Nanobody variants against the addiction module toxin RelE

The target is the addiction module toxin RelE from Collinsella.

Target sequence: MACEVLLSDTARHQRDAIILFLTEDARATQRASAFIDELDEVIARLAAYPEFYPLARDEKLARNGYRKANVAGYIVLHRHVDNRVYITNIFHERQDYARLV

Starting nanobody, numbered sequentially along the chain: QVQLVESGGGLVQAGGSLRLSCAASGRTSSIRYVGWFRQAPGKEREFVAVVEWGDGYTDYAHSVKGRFTISRDNAKNTVYLQMNSLKPEDTAVYYCAVSLAGSRSPGGFYWGQGTQVTVSS

Folding the sequences together gives this model.
């Protein structure tokens, strides 16, 4: 049974900022397209299997139910709550994202 | 394109153990995650275990945590599911599935053919 997948306002802004960076600053339009496609694939997977991706390695995030999916060098943080998946943040994989959540 | 072949299923008594294998071939360099799923008769396919291909991080469904162990052998492009303390409710067809970078597969996975596990009381 498909689960509803929702992006937070923060995650939407982070997605848009990544796309802008890849297209404008890095001049990497193919990378931007790949990022969009891979994010759509993660959303489809989460809709079908909301707990497929592992809990975050950080113990605090894991205790709070945060899971992570890798998308082209970015981390898609999400939680499965009340038959919905909330994508809360999208960070670069090299960020110290545990301290930012 | 990637091909997955599961093996190691069979009939076992409750309390027993089985080890499933999933051999991957083809374009294996784009694998991001490998998961085990299962489908019992009349039920939806459900998640069992996952391994992150790059760094080997694993996670499990609550119903199997502590009893099942997923592992990988990079040299053989093979993922294993060690199933211990088996129960009749573990009876199902077990599927291996992969997520690939840039894949547009239906449901987000490429699937194997499945292997039957039957646990008798």
């Amino acid at each position: 049974m498909a689960c509803e997948v929702l992006l937070s306002d923060t995650a939407r802004h982070q997605r848009d900022a990544i796309i802008l960076f890849l297209t404008e600053d890095a001049r990497a339009t193919q990378r931007a397209s790949a990022f969009i496609d891979e994010l759509d694939e993660v959303i489809a997977r989460l809709a079908a299997y909301p707990e497929f991706y592992p809990l975050a390695r950080d113990e605090k995030l894991a205790r709070n139910g945060y899971r992570k999916a890798n998308v082209a060098g970015y981390i898609v943080l999400h939680r499965h709550v009340d038959n919905r998946v909330y994508i809360t943040n999208i960070f670069h994989e090299r960020q110290d994202y545990a301290r930012l959540v | 394109q990637v091909q997955l072949v599961e093996s190691g299923g069979g009939l076992v008594q409750a309390g027993g153990s089985l080890r499933l294998s999933c051999a991957a071939s083809g374009r294996t360099s784009s694998i991001r995650y490998v998961g085990w799923f299962r489908q019992a008769p009349g039920k939806e396919r459900e998640f069992v275990a996952v391994v992150e291909w790059g760094d080997g991080y694993t996670d499990y469904a609550h119903s199997v945590k502590g009893r099942f162990t997923i592992s990988r052998d990079n040299a053989k492009n093979t993922v294993y599911l060690q199933m211990n303390s088996l129960k009749p409710e573990d009876t199902a067809v077990y599927y291996c599935a992969v997520s690939l970078a840039g894949s547009r597969s239906p449901g987000g996975f490429y699937w194997g053919q499945g292997t039957q596990v039957t646990v008798s009381s």

All structures and binding outcomes here are computed predictions, not measurements.

Variant 1. The first mutation is Y33W, in the binder's CDR1. Y33 rests against target F52, Y53 and P54 and hydrogen-bonds to the backbone of target N70. Judged against the starting design, Y33W confers greatly diminished predicted binding. The variant has no reliably modelled pose, so its contacts are unknown. Tryptophan is still aromatic, but it is bulkier and lacks the hydroxyl, and it may not fit the space that tyrosine fills. Y33 stays.

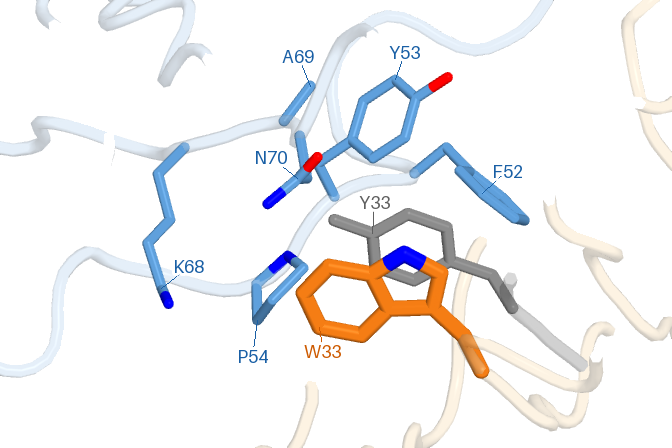
Y33W beside target F52, Y53, P54 and N70, with the old side chain in gray, the new one in orange and target residues in blue. Throughout, dashed lines are the polar contacts of just the one model drawn; the text follows the consensus of the predictions, so the two can differ.

Variant 2. D59A shortens an acidic residue in CDR2. Binder D59 touches target P54, hydrogen-bonds to the backbone of L55 and forms a salt bridge with R67. The D59A variant's predicted binding far outperforms that of the starting design. Alanine keeps only the contact with P54. Elsewhere, binder F47 gains contact with target Y49, and binder V50 loses contact with P54. These changes do not readily explain so large a gain, although the polar bonds of aspartate may not repay the cost of stripping water from its charge in this setting. D59A is carried forward.

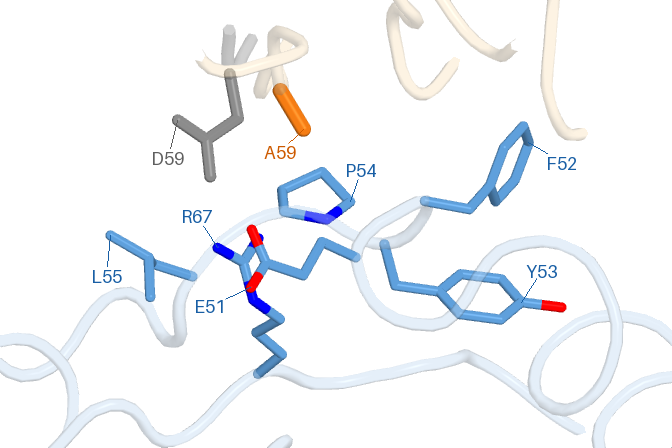
D59A with target P54, L55 and R67.

Variant 3. G102Y+G108D replaces two glycines in CDR3. Binder G102 only grazes target E38, while the backbone of G108 hydrogen-bonds to target R45. As a result of the pair, much of the predicted affinity of the best design so far is lost. No dependable pose emerges. Glycine allows backbone shapes that other residues disfavor, so either mutation could distort the loop, and aspartate could also be repelled by target E41. The two effects cannot be separated, and neither mutation is kept.

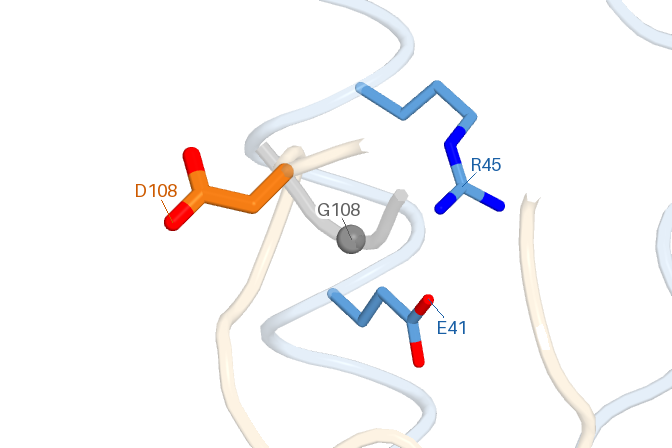
G108D with target E41 and R45.

Variant 4. R104K+F109P also alters CDR3. Binder R104 lies against target D37 and forms a salt bridge with it, and binder F109 contacts target R45 and F52. When the pair is introduced into the best design so far, predicted binding declines sharply. The model cannot place this variant with confidence. Lysine keeps the positive charge, whereas proline removes an aromatic ring and constrains the backbone. F109P is therefore the more suspect on chemical grounds, but this variant does not isolate it. Both are dropped.

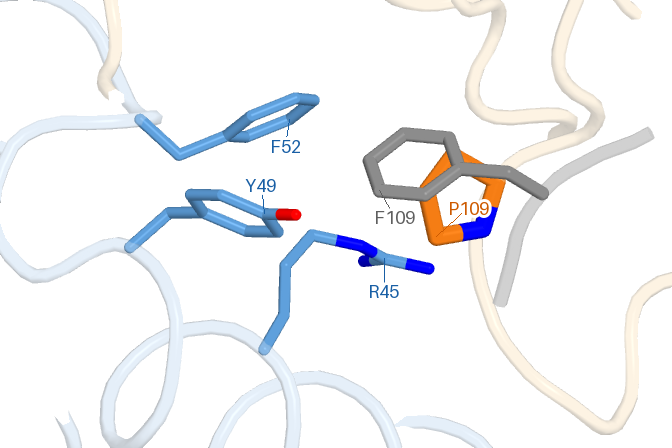
F109P with target R45, Y49 and F52.

Variant 5. Y57F+R104Y changes CDR2 and CDR3 together. Binder Y57 sits against target P54 and R57, and binder R104 has its salt bridge to target D37. According to the prediction, the variant binds much worse than the best design so far. F57 keeps the contacts of the tyrosine. Y104 touches target D37 and E38 but cannot form a salt bridge. Losing a positive charge beside this acidic stretch of helix is a plausible cause, though the missing hydroxyl at binder position 57 may also matter. Neither is retained.

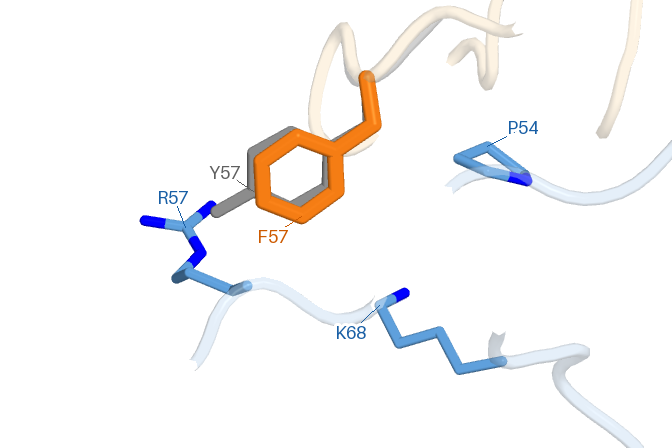
Y57F with target P54, R57 and K68.

Variant 6. Y33L puts an aliphatic side chain in CDR1, where binder Y33 contacts target F52 and Y53. Judged against the best design so far, Y33L confers far weaker predicted binding. Its pose is too uncertain to read contacts from. Leucine is hydrophobic but has neither the flat ring nor the reach of tyrosine. Together with Y33W, this suggests that the site needs a particular shape and perhaps the hydroxyl, beyond hydrophobicity alone. Y33 remains.

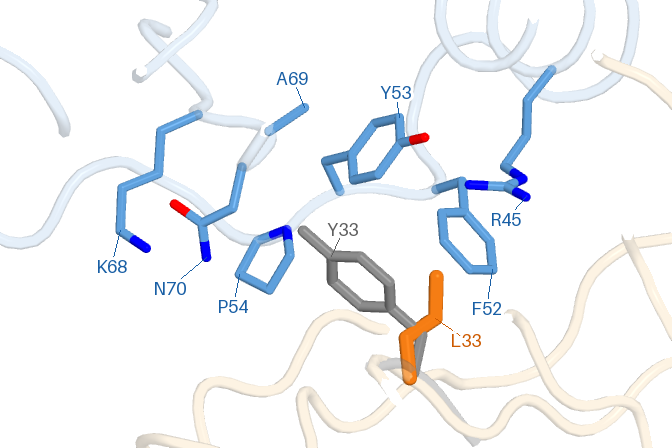
Y33L, laid onto the earlier design's pose, with target F52, Y53, P54 and N70.

Variant 7. A101Y enlarges a CDR3 residue that makes only glancing contact with target E38. The A101Y variant's predicted binding underperforms that of the best design so far by a wide margin. There is no trustworthy pose to inspect. A large ring here may crowd the target helix or reshape CDR3, since a lightly contacting residue does not necessarily have free space around it. The alanine is kept.

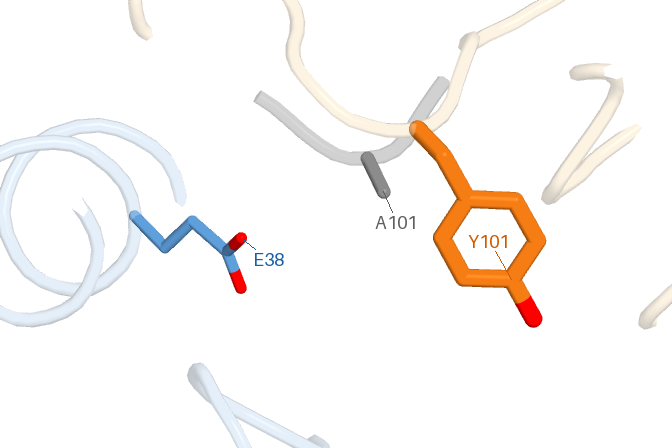
A101Y with target E38.

Variant 8. T58H changes a CDR2 residue at the margin of the interface, where binder T58 just brushes target P54. As a result of T58H, a great deal of predicted affinity is lost relative to the best design so far. Histidine makes the same faint contact, so the contacts do not explain the drop. The β-branched threonine might help hold the local backbone in shape, but that is conjecture. T58 stays.

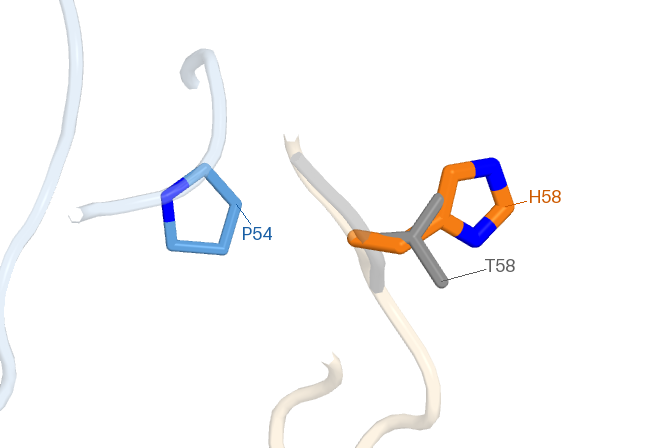
T58H with target P54.

Variant 9. Y57D+S99E introduces acidic residues into CDR2 and CDR3. Binder Y57 leans on target P54 and R57, and binder S99 hydrogen-bonds to target R45. When the pair is introduced into the best design so far, predicted binding improves. Binder D57 keeps the earlier contacts and adds salt bridges to target R57 and K68. E99 lies along target R45, forms a salt bridge with it and hydrogen-bonds to target Y53. Binder D55 also gains contact with target R57, and the backbone of binder G107 bonds to R45, while binder E52 loses its hydrogen bond to target N70. Each new carboxylate meets a positive charge, which probably accounts for the gain, although neither can be credited alone. Both are carried forward.

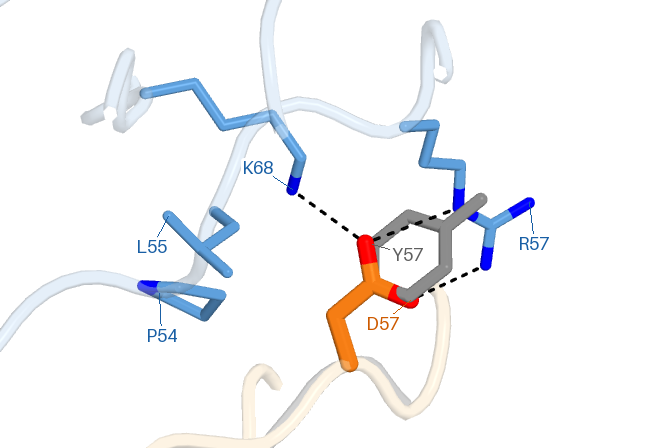
Y57D with target P54, R57 and K68.

Variant 10. T58S+F109I makes two side chains smaller. Binder T58 is in marginal contact with target P54, and binder F109 lies against target R45 and F52. According to the prediction, the variant binds far worse than the best design so far. S58 remains marginal, and I109 touches R45 but no longer F52. The lost aromatic contact is the visible explanation, but T58H shows that position 58 can matter without any change in contacts, so either mutation could be responsible. Both are set aside.

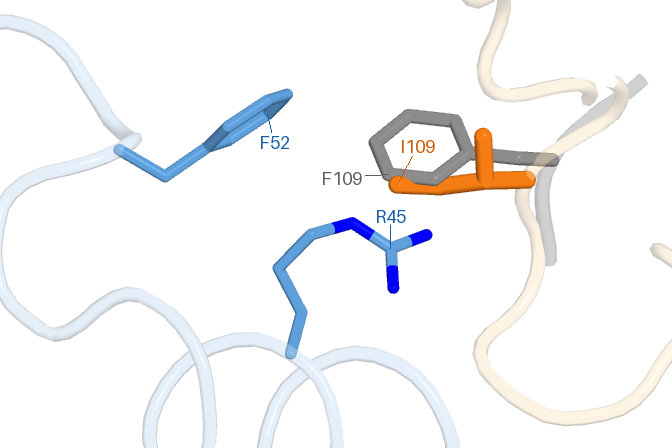
F109I with target R45 and F52.

Variant 11. A59D restores the starting residue in CDR2. Binder A59 now makes only light contact with target E51, F52, Y53, P54 and R67. Judged against the best design so far, A59D confers essentially no change in predicted binding. Aspartate rests on P54 and regains its salt bridge with R67, while binder V50 and E99 gain contact with target P54 and Y53, respectively. In exchange, binder F47 loses target Y49, and the hydrogen bonds from binder H62 to target E51 and from binder G107 to target R45 disappear. The large advantage of alanine in variant 2 thus seems to depend on the surrounding sequence, which now includes D57 and E99. A59 is retained.

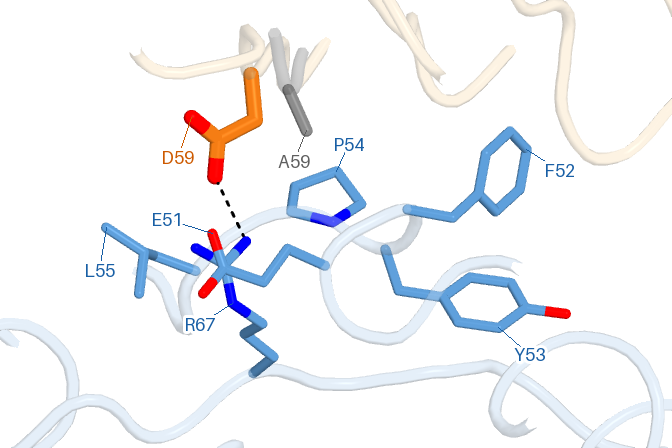
A59D with target P54, L55 and R67.

Variant 12. R32F replaces a charged residue in CDR1. Binder R32 forms a salt bridge with target E38 and hydrogen-bonds to the backbone of target N70. The R32F variant's predicted binding underperforms that of the best design so far. Phenylalanine sits against N70 but makes neither polar bond. The hydrogen bonds from binder E99 to target Y53 and from binder G107 to target R45 are also lost. The ring apparently does not make up for these losses, and R32F is not kept.

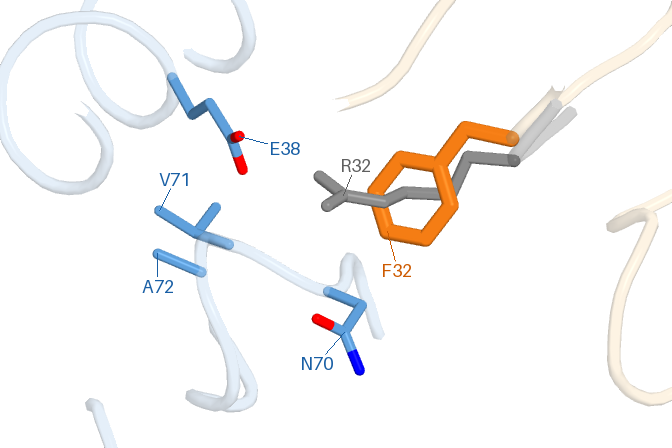
R32F with target E38 and N70.

Variant 13. R32L+G108L places leucines in CDR1 and CDR3. Binder R32 has its bonds to target E38 and N70, and binder G108 has its backbone hydrogen bond to target R45. As a result of the pair, predicted affinity is gained over the best design so far. L32 gives up the bonds of arginine and scarcely reaches N70. L108 keeps the backbone bond and adds side-chain contact with target A44 and R45. Binder E99 gains contact with target Y53, while binder F47 loses Y49 and binder G107 loses its bond to R45. Nonpolar contact between L108 and the target helix is the likelier source of the gain, but neither mutation is tested alone. The result does show that R32 and G108 can both be replaced. Both leucines are carried forward.

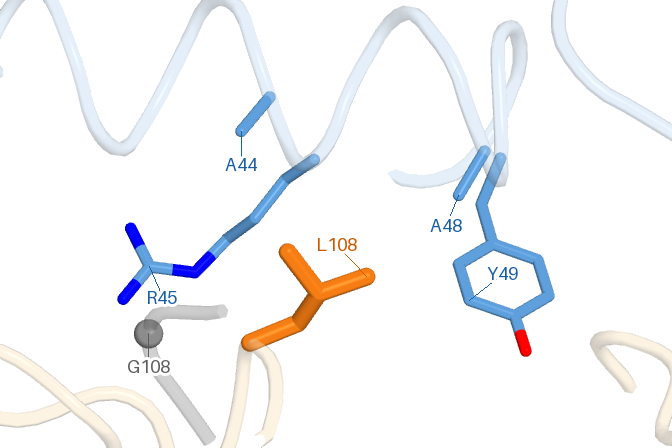
G108L, with the old binder laid onto the new pose, beside target A44, R45, A48 and Y49.

Variant 14. F109L changes the CDR3 residue that spans target R45, Y49 and F52. When F109L is introduced into the best design so far, predicted binding declines steeply. L109 touches only R45, and its neighbor L108 loses its side-chain contacts with target A44 and R45. This single mutation suggests that the phenyl ring is needed to reach the target's aromatic residues and to seat the adjacent part of CDR3, consistent with the variants carrying proline or isoleucine here. F109 stays.

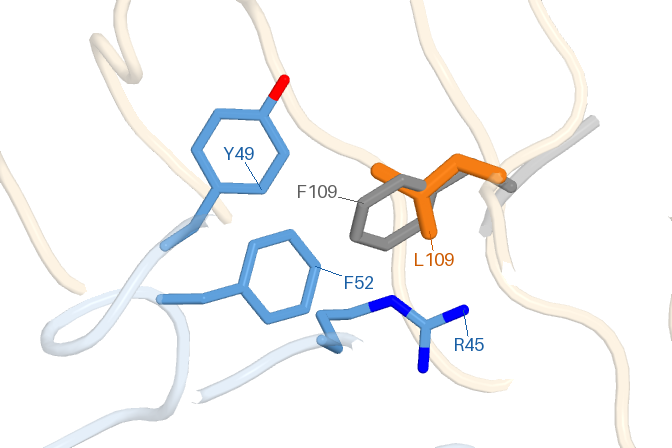
F109L with target R45, Y49 and F52.

Variant 15. Y33R+S105G alters CDR1 and CDR3. Binder Y33 contacts target F52 and Y53 and bonds to the backbone of N70, while binder S105 grazes target E41 and R45. According to the prediction, the variant binds much worse than the best design so far. R33 keeps contact with F52, loses Y53 and N70, and brings a positive charge close to target R45. G105 only brushes E41. Binder F47, A59 and H62 gain contacts, but binder E52 loses its salt bridge to target K68, and binder D55 and D57 no longer rest against target R57. Loss of the tyrosine, compounded by charge repulsion, is the probable cause, though S105G may contribute. Neither is kept.

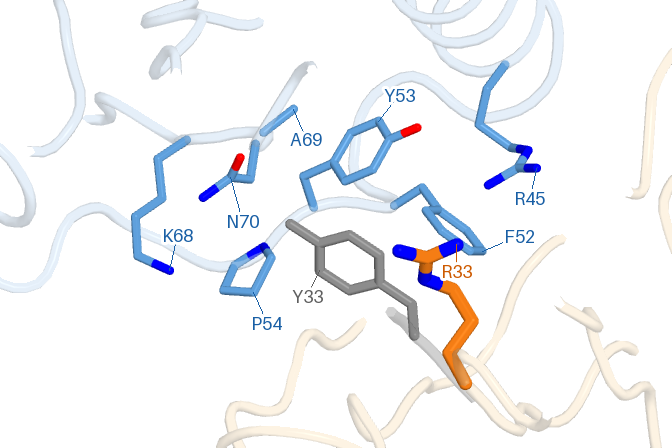
Y33R with target R45, F52, Y53 and N70.

Variant 16. Y33E+D55I alters CDR1 and CDR2. Binder Y33 has the same contacts with target F52, Y53 and N70. Binder D55 lies against target R57, bonds to it through its own backbone and forms a salt bridge with target K68. Judged against the best design so far, the pair confers greatly diminished predicted binding. The modelled pose is unreliable. Glutamate removes the ring from an aromatic site, and isoleucine removes a negative charge from beside a basic one, so either could be enough. Both are dropped.

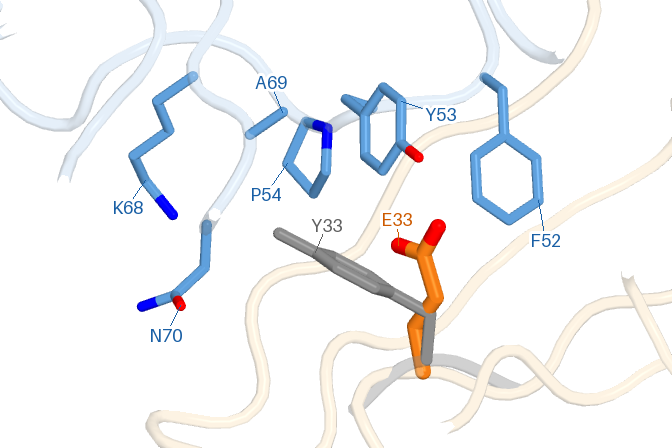
Y33E, laid onto the earlier design's pose, with target F52, Y53, P54 and N70.

The best design overall is variant 13, which carries R32L+Y57D+D59A+S99E+G108L. It is predicted to bind far better than the starting design, and its interface is modelled with confidence.

Final sequence: QVQLVESGGGLVQAGGSLRLSCAASGRTSSILYVGWFRQAPGKEREFVAVVEWGDGDTAYAHSVKGRFTISRDNAKNTVYLQMNSLKPEDTAVYYCAVELAGSRSPGLFYWGQGTQVTVSS

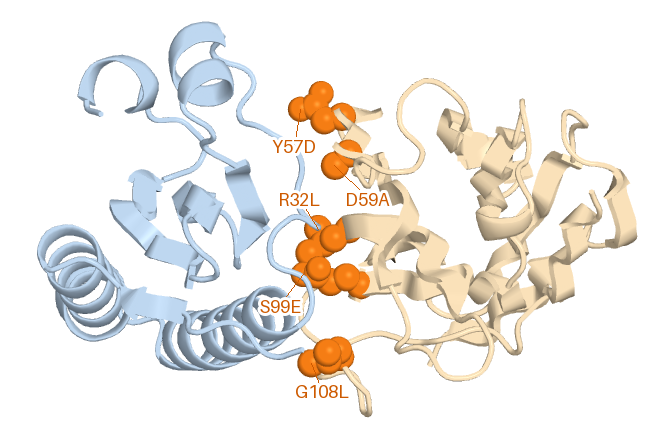
The whole final complex, with the target in pale blue, the binder in pale orange and the side chains that differ from the start as orange spheres.

Against this target, the predictions favor aromatic side chains on the loop that holds Y49, F52, Y53 and P54. Binder Y33 and F109 have the strongest support, since every variant that replaces either is predicted to bind far worse, including single mutations to other hydrophobic residues. Binder F37, F47 and V50 complete this nonpolar surface, although they are not varied.

Around that core, the predictions favor complementary charge. Acidic residues at binder positions 52, 55 and 57 meet the basic patch formed by target R57 and K68, glutamate at 99 pairs with target R45, and arginine at 104 pairs with target D37 and E41. Leucine at binder position 108 adds nonpolar contact with target A44 and R45. The evidence for these choices comes from paired mutations or from modelled contacts alone. Not every salt bridge is needed: binder position 59 accepts alanine or aspartate once D57 and E99 are present, and position 32 accepts leucine alongside L108.

The predictions argue against replacing Y33 or F109, putting a bulky ring at binder position 101, or changing T58 on the assumption that a peripheral residue is free to vary. More tentatively, they also disfavor placing a positive charge near target R45 or removing the charges at binder positions 55 and 104.